Target, a polysaccharide biosynthesis protein from Eubacteriales (possibly a single domain of it): MEKLKICFTSSSGGHFNQLLILSEKYNEFEKFFITEKTNFSQQELKNEKKFMFNVINRKEKNFKKKFIRLSLSIFKILFKERPDLIISTGALITVPVCYIGKILGSKVIFIESFAKVNSPTLSGKLVIKIADEFIVQWKELEREYNNENKVKYGGTIY

Starting design, a 63-residue minibinder: MSKEIKELEDEYYKLAYKLKKRIKKPANDPSGHYWEFIIARIILKVYFKKYKKSLKKLIKKKQ

Folding the sequences together gives this model.
């Protein structure tokens, strides 16, 4: 029987710090990462299977073109890798991972940002529509996502 | 066939048992790490689907 394959995905910064903590709980599974390329992520993932992308700012010129190119690259990765499960700790880069992954048959878990105590992120608002599980780290935020009844308080990742 | 099915079943329950142990105390966890329980449950669900798919393939091979 083939091992379960898990795609861990995040943007950089605090999102990635929490992704690392989360991923350490699942070493018995085959795993790979889709994240933003930074000195820190390259160092922490040096011995891991990974696909890294340059940071994209929503406000920059040519954002739409860069985002489409990113999404096509993500489709190629997910079509080849066929993860059983995708776990996202947010933000922007993980939206196409979650959507494309769901279309290709992966189960999608999205964990809302630790930094957002009582307000939804844009990425959270988009992914909740297709997520199989949607986890918030603060009870206050559970009330702010008043759709689908799939929001679950999961506590903080530490 | 019986041996191959038994081996697949043993492989499945070995990992499923480990996963169930990881979530046996979610309600009493003072740390508040409920995300571990939520994720372990969906992993079990996905793993069971993979087991059923593998089992169906073994049964069809004998036909």

The target site combines helical residues (Leu22, Lys25), strand residues (including Leu85, Lys107, Ile109, Glu133 and Ile135) and loops, among them both ends of the chain. The binder lays its second helix across this surface, while its first helix meets target Met1 and the stretch from Lys25 to Phe29, and its connecting loop reaches target Tyr158.

All structures and binding outcomes here are computed predictions, not measurements. Each mutant is built on and compared with the parent, the best design so far.

## Mutant 1

In Leu15Met/His33Lys, the first helix's Leu15 starts against target Phe29, and the loop's His33 against target Tyr158. The mutant is predicted to outperform the starting design and becomes the parent. Met15 keeps the Phe29 contact, while Lys33 packs on Tyr158 and adds a hydrogen bond to its backbone. That bond may outweigh repulsion from nearby target Lys25, though neither change is tested alone.

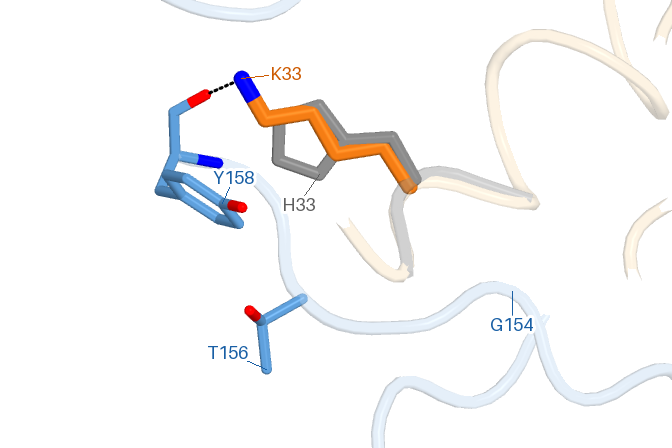
His33Lys near target Gly154, Thr156 and Tyr158, with the old side chain gray, the new one orange and target residues blue. These views use one predicted model apiece and draw its polar contacts as dashes; only those that persist from model to model count as bonds in the text.

## Mutant 2

Glu11Met/Lys49Leu replaces a first-helix glutamate that grazes target Met1 and a second-helix lysine with no stable contact. Predicted affinity is neither gained nor lost, so the parent stays. Met11 packs on Met1 and Leu49 brushes target Lys107, but these peripheral hydrophobic contacts seem to be worth little.

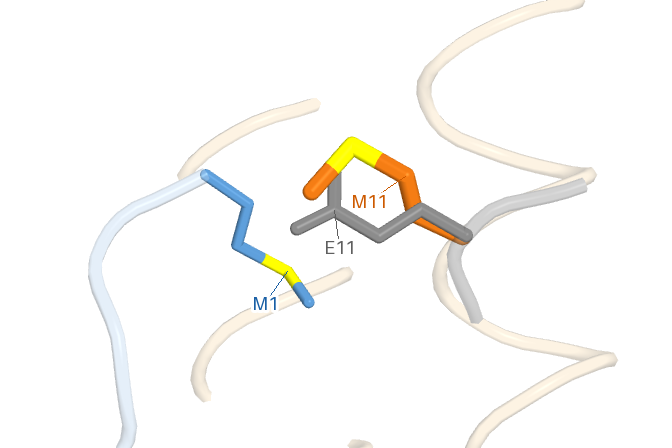
Glu11Met beside target Met1.

## Mutant 3

Lys49Arg/Ser54Gln changes that same lysine and a second-helix serine in faint contact with target Met1. Modelled binding is essentially unaffected, and neither change is kept. Arg49 hydrogen-bonds to the backbone of target Gly105, and Gln54 rests on target Met1 and Glu2. Any benefit may be offset by Arg49's approach to the positively charged target Lys107.

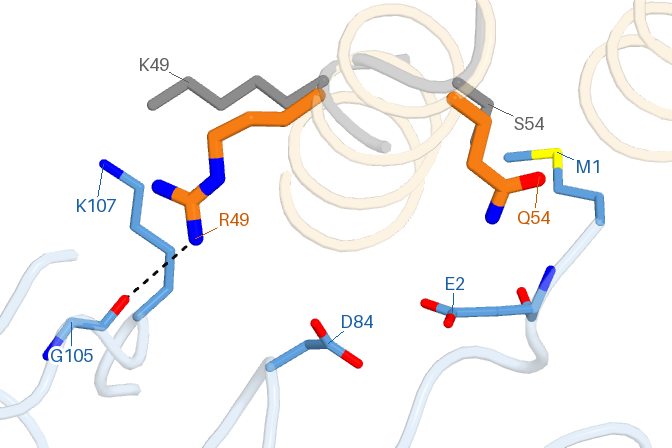
Ser54Gln and Lys49Arg with target Met1, Glu2, Asp84, Gly105 and Lys107.

## Mutant 4

Trp35Arg/Ile38Gln alters the beginning of the second helix. Trp35 contacts target Leu22, Lys25, Ile135, Gly154 and Ile157, and Ile38 contacts target Glu133, Ile135 and Lys152. Binding is expected to deteriorate sharply, and the mutant is dropped. Arg35 preserves the hydrogen bonds to the target backbone, but loses Leu22 and Ile135 and puts positive charge near Lys25. Gln38 retains Ile135 and Lys152. Polar groups probably make poor cover for this hydrophobic patch.

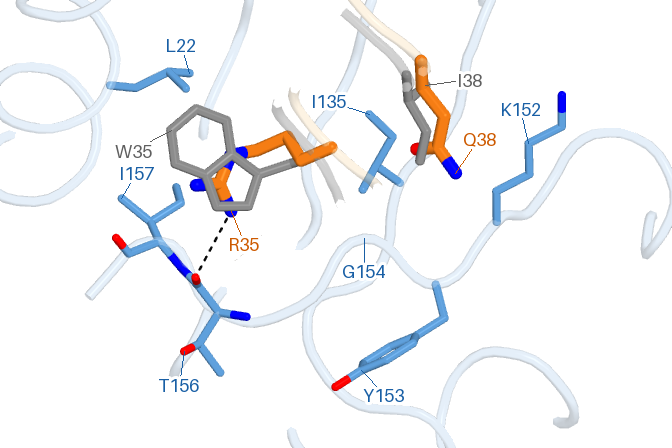
Trp35Arg and Ile38Gln among target Leu22, Ile135, Lys152, Tyr153, Gly154, Thr156 and Ile157.

## Mutant 5

Glu36Ala/Tyr47Arg acts on the second helix, where Glu36 skims target Lys25 and Tyr26, and Tyr47 lies against target Met1 and Leu4. The mutant underperforms the parent in the prediction and is set aside. Arg47 holds Leu4 but loses Met1, and Ala36 only grazes Tyr26. Trading a ring for a charge at a nonpolar spot could explain this, as could removing an acid near Lys25.

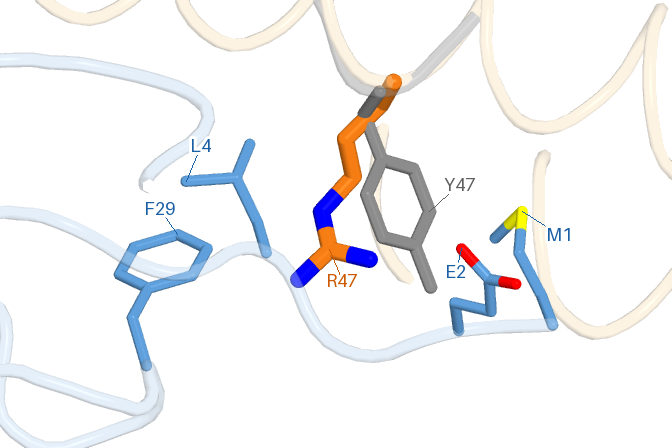
Tyr47Arg with target Met1, Glu2, Leu4 and Phe29.

## Mutant 6

Ser31Tyr/Trp35Val replaces a loop serine whose backbone hydrogen-bonds to target Tyr158, along with the tryptophan spanning target Leu22 to Ile157. Predicted affinity falls, so the parent stands. Tyr31 loses the serine's bond. Val35 still meets target Ile135, Gly154 and Ile157, but no longer reaches Leu22 or Lys25 or bonds to Thr156. Size probably matters here as well as hydrophobicity.

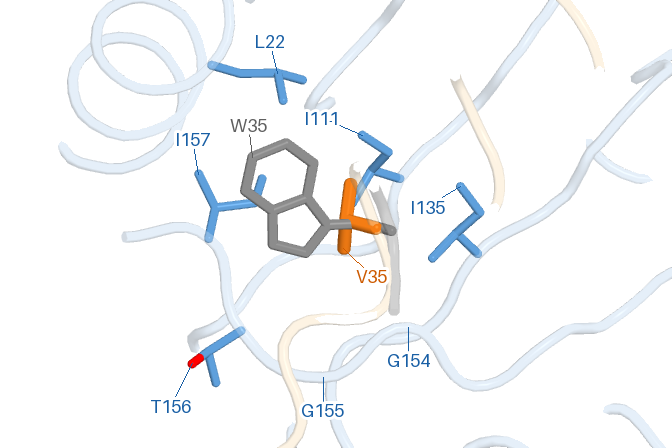
Trp35Val among target Leu22, Ile111, Ile135, Gly154, Gly155, Thr156 and Ile157.

## Mutant 7

In Ile42Lys/Lys62Gln, Ile42 sits midway along the second helix against target Ile109, while Lys62, near the binder's end, makes no lasting contact. The prediction is improved binding, and this mutant becomes the parent. Lys42 keeps Ile109 and also packs on target Glu133; Gln62 stays clear of the target. Lysine plausibly suits this boundary, offering a carbon chain to the isoleucine and a positive tip near the acid, although no salt bridge is modelled.

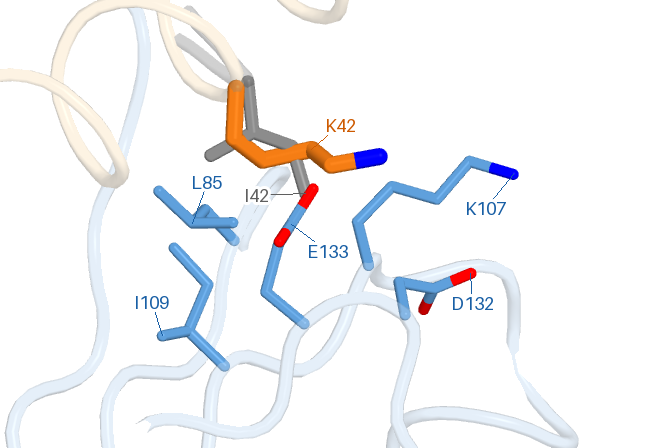
Ile42Lys with target Leu85, Lys107, Ile109, Asp132 and Glu133.

## Mutant 8

Tyr34Leu/Lys42Asn/Lys50Arg runs along the second helix. Tyr34 rests on target Tyr153 and Gly154, Lys42 on target Ile109 and Glu133, and Lys50 forms salt bridges with target Glu2 and Asp84. Modelled binding deteriorates severely, and the changes are discarded. Yet Leu34 keeps the tyrosine's partners, Asn42 hydrogen-bonds to target Lys107 and Glu133, and Arg50 retains the salt bridges. The binder loop does lose its hydrogen bonds to target Tyr158, but the contacts hardly explain so large a drop.

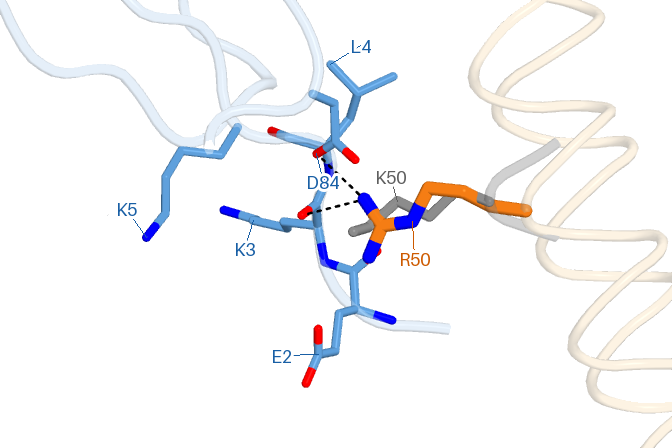
Lys50Arg with target Glu2, Lys3, Leu4, Lys5 and Asp84.

## Mutant 9

Glu7Lys/Lys49Arg changes a first-helix glutamate without stable contacts and a lysine that now sits near target Lys107. The mutant is predicted to match the parent, which is retained. Lys7 remains off the interface, and Arg49 packs on Lys107 with the same charge conflict as before, so little appears to change.

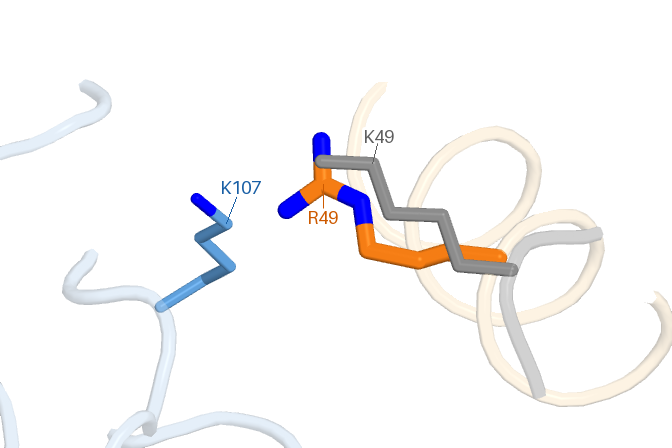
Lys49Arg beside target Lys107.

## Mutant 10

Tyr34Arg/Ile39Asp replaces the tyrosine on target Tyr153 and Gly154 and a second-helix isoleucine nestled among target Leu22, Tyr26, Ile109 and Ile135. Predicted affinity drops steeply, and the parent stays. The mutant cannot be placed reliably on the target, so its contacts are unknown. Burying aspartate among nonpolar side chains is a likely cost, though Arg34 may contribute.

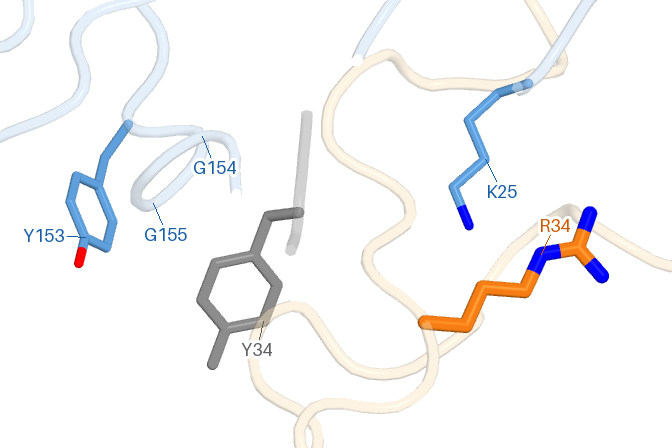
Tyr34Arg, overlaid on the parent's pose, with target Lys25, Tyr153, Gly154 and Gly155.

## Mutant 11

In Met15Asn/Tyr51Leu, Met15 begins against target Glu28 and Phe29, and the second helix's Tyr51 against target Met1. The result is much poorer computed binding, and neither change survives. Asn15 leaves Phe29 and merely brushes Met1, while Leu51 has no stable partner. Both changes remove nonpolar packing, which probably loosens the hold of both helices.

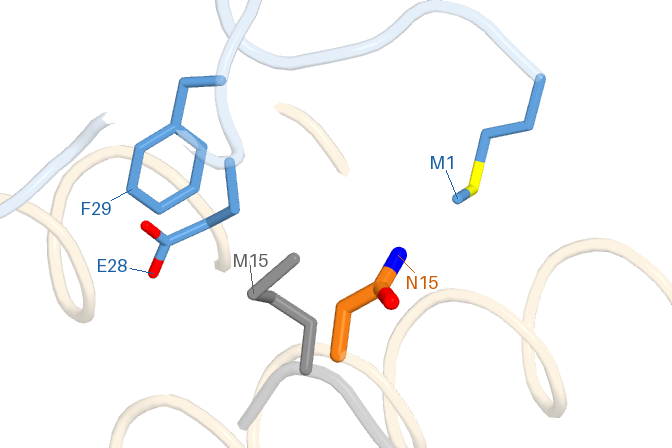
Met15Asn with target Met1, Glu28 and Phe29.

## Mutant 12

Glu11Lys/Ile38Val/Ile39Arg involves a glutamate now hydrogen-bonded to the backbone of target Met1, an isoleucine on target Ile135 and Lys152, and its neighbour on target Leu22, Tyr26, Ile109 and Ile135. Binding is expected to weaken greatly, and the mutant is dropped. No dependable bound arrangement emerges. Together with mutant 10, this suggests that position 39 tolerates neither charge, although other changes accompany it both times.

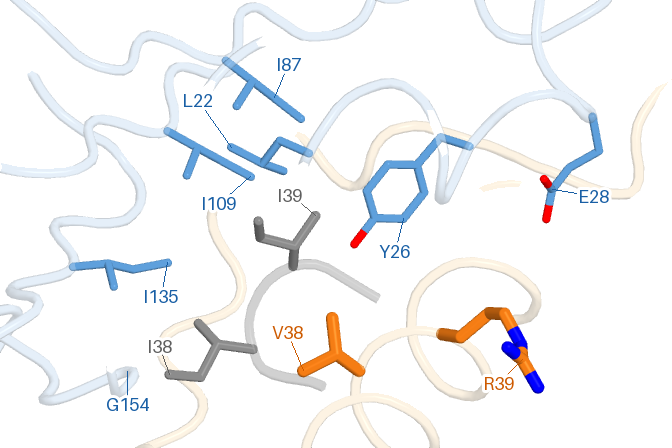
Ile39Arg and Ile38Val, overlaid on the parent's pose, with target Leu22, Tyr26, Glu28, Ile87, Ile109, Ile135 and Gly154.

## Mutant 13

Gly32Tyr/Lys50Tyr replaces a loop glycine skimming target Gly154 to Thr156 and the lysine paired with target Glu2 and Asp84. The mutant is predicted to fall far below the parent and is not kept. Tyr50 hydrogen-bonds to Asp84 but cannot form salt bridges. Tyr32 finds no partner, and the binder's Ser31 and Lys33 lose contacts with target Tyr158. Lost charge pairing and a disturbed loop may both count.

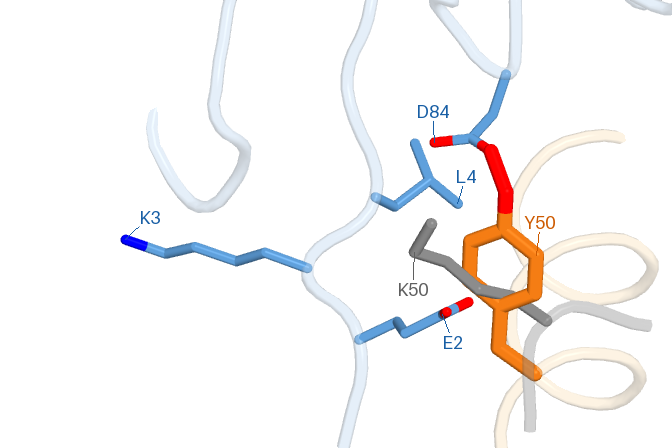
Lys50Tyr with target Glu2, Lys3, Leu4 and Asp84.

## Mutant 14

Ile43Ala/Lys50Met changes a second-helix isoleucine packed on target Tyr26, Phe29 and Leu85, together with the same salt-bridging lysine. Modelled affinity declines, leaving the parent in place. Ala43 loses the aromatic partners, and Met50 touches target Leu4 and Asp84 without pairing charges. An underfilled hydrophobic space and the missing salt bridges are both plausible causes.

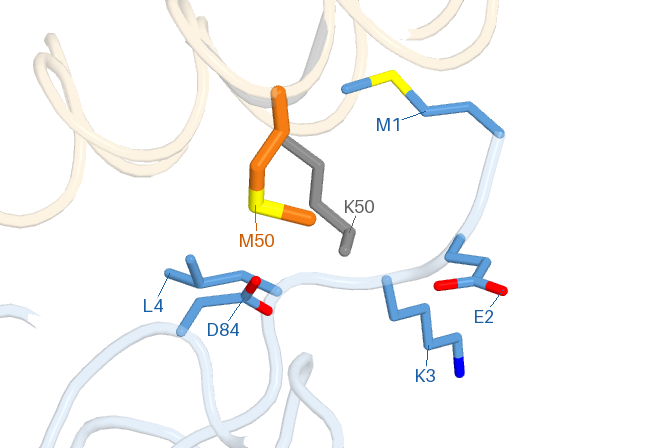
Lys50Met with target Met1, Glu2, Lys3, Leu4 and Asp84.

## Mutant 15

In Glu11Asp/Pro26Ala/Lys49Arg, Glu11 packs on and hydrogen-bonds to target Met1, Pro26 ends the first helix without stable target contact, and Lys49 lies near target Lys107. Predicted binding improves, making this the new parent. Asp11 keeps the hydrogen bond, Ala26 stays off the target, and Arg49 packs on Lys107 and bonds to the backbone of target Gly105. Because Lys49Arg brought no gain in mutants 3 and 9, the other changes or the combination may matter; the contacts do not settle it.

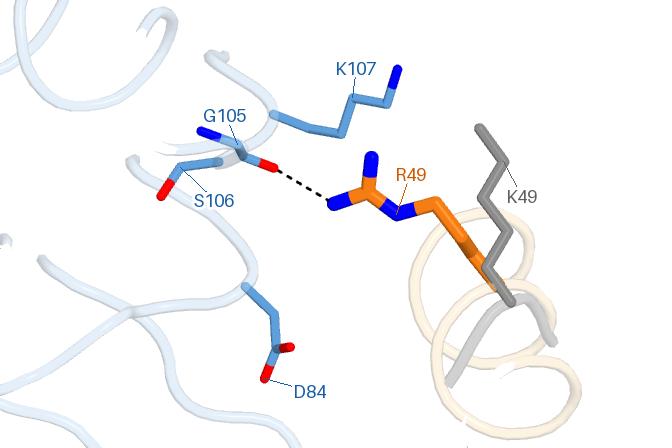
Lys49Arg with target Asp84, Gly105, Ser106 and Lys107.

## Mutant 16

Leu8Gln/Lys42Met/Val46Ile replaces a first-helix leucine on target Met1, the lysine on target Ile109 and Glu133, and a second-helix valine on target Leu4, Asp84 and Lys107. Binding is predicted to deteriorate markedly, and the parent stays. The old partners all remain, with Met42 adding target Lys107 and Ile46 adding target Leu85. However, the binder's Asp11 and Arg49 lose their hydrogen bonds. Extra bulk at 46 may shift the helix, and losing the charge at 42 may also hurt.

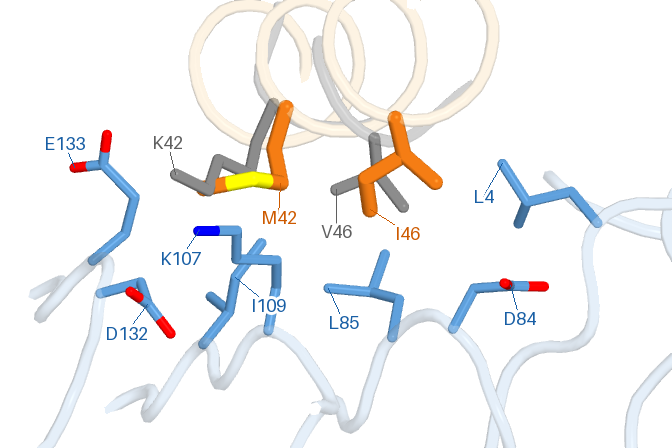
Val46Ile and Lys42Met with target Leu4, Asp84, Leu85, Lys107, Ile109, Asp132 and Glu133.

## Mutant 17

Ile38Met/Ile43Phe/Tyr47Met follows the second helix's contact face, with Ile38 on target Ile135 and Lys152, Ile43 on target Tyr26, Phe29 and Leu85, and Tyr47 on target Met1 and Leu4. The mutant substantially underperforms the parent in the model and is discarded. Both methionines keep the old partners, and Phe43 additionally reaches target Leu4, Ile6 and Ile87. Meanwhile the binder's Val46 loses Leu4 and Asp84, and its Lys42 loses Glu133, suggesting that the ring displaces neighbouring contacts.

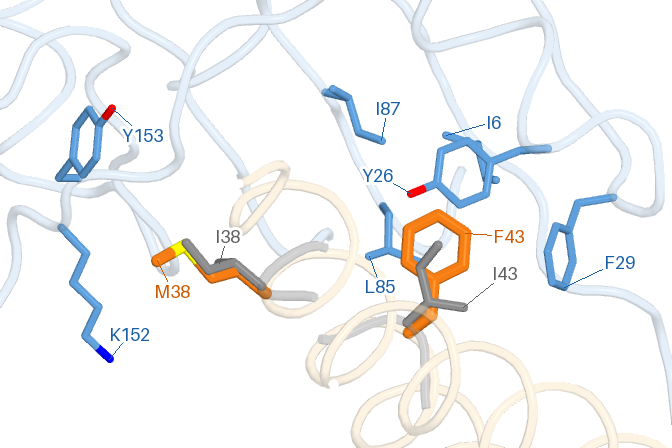
Ile43Phe and Ile38Met with target Ile6, Tyr26, Phe29, Leu85, Ile87, Lys152 and Tyr153.

## Mutant 18

Lys42Phe/Ile43Tyr replaces the lysine on target Ile109 and Glu133 and the isoleucine on target Tyr26, Phe29 and Leu85. Much of the predicted affinity is lost, so the parent stands. Both rings touch more of the target, but the binder's Ile39 loses Tyr26 and Ile109. As in mutant 17, bulk at 43 seems to disrupt nearby packing, and Phe42 offers no charge to the acids beside it.

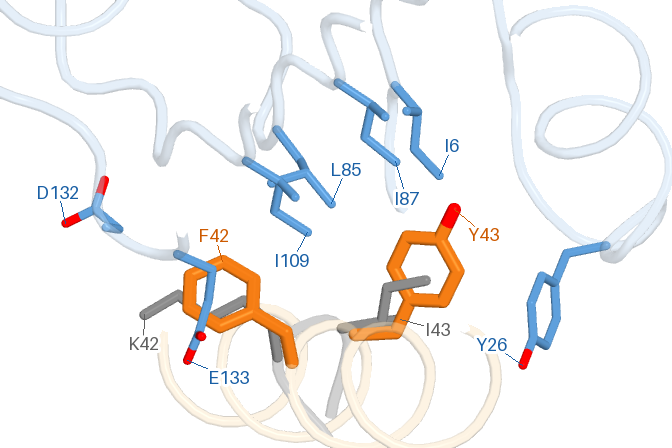
Ile43Tyr and Lys42Phe with target Ile6, Tyr26, Leu85, Ile87, Ile109, Asp132 and Glu133.

## The resulting design

The best design overall is mutant 15: MSKEIKELEDDYYKMAYKLKKRIKKAANDPSGKYWEFIIARKILKVYFRKYKKSLKKLIKKQQ

It carries Glu11Asp/Leu15Met/Pro26Ala/His33Lys/Ile42Lys/Lys49Arg/Lys62Gln and is predicted to bind far better than the starting design, with a confidently modelled interface.

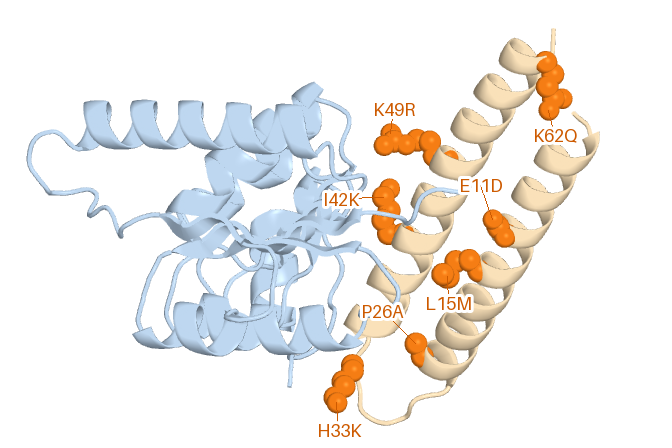
The final complex, target pale blue and binder pale orange, with side chains that differ from the start as orange spheres.

## What this target wants

Changes were always combined, so preferences at single positions remain inferences. The predictions favor a closely fitted hydrophobic face on the binder's second helix: a large aromatic at 35 against target Leu22 and Ile157, isoleucine-sized side chains at 38, 39 and 43, and valine at 46. They also favor keeping Tyr34 on target Tyr153, with its backbone bonded to target Gly154, Tyr47 and Tyr51 on target Met1, and a nonpolar residue at 15 on target Phe29.

Around that face, they favor lysine at 33 by target Tyr158, at 42 by target Glu133, and at 50 between target Glu2 and Asp84. The binder's Arg22, salt-bridged to target Glu28, was never varied, while positions 7, 49 and 54 appear tolerant.

The predictions argue against charge at 35 or 39, shrinking 35 or 43, aromatic rings at 43, and neutral residues at 42 or 50. Added contacts alone are a poor guide, since larger side chains repeatedly touch more of the target while their neighbours lose hold and predicted binding falls.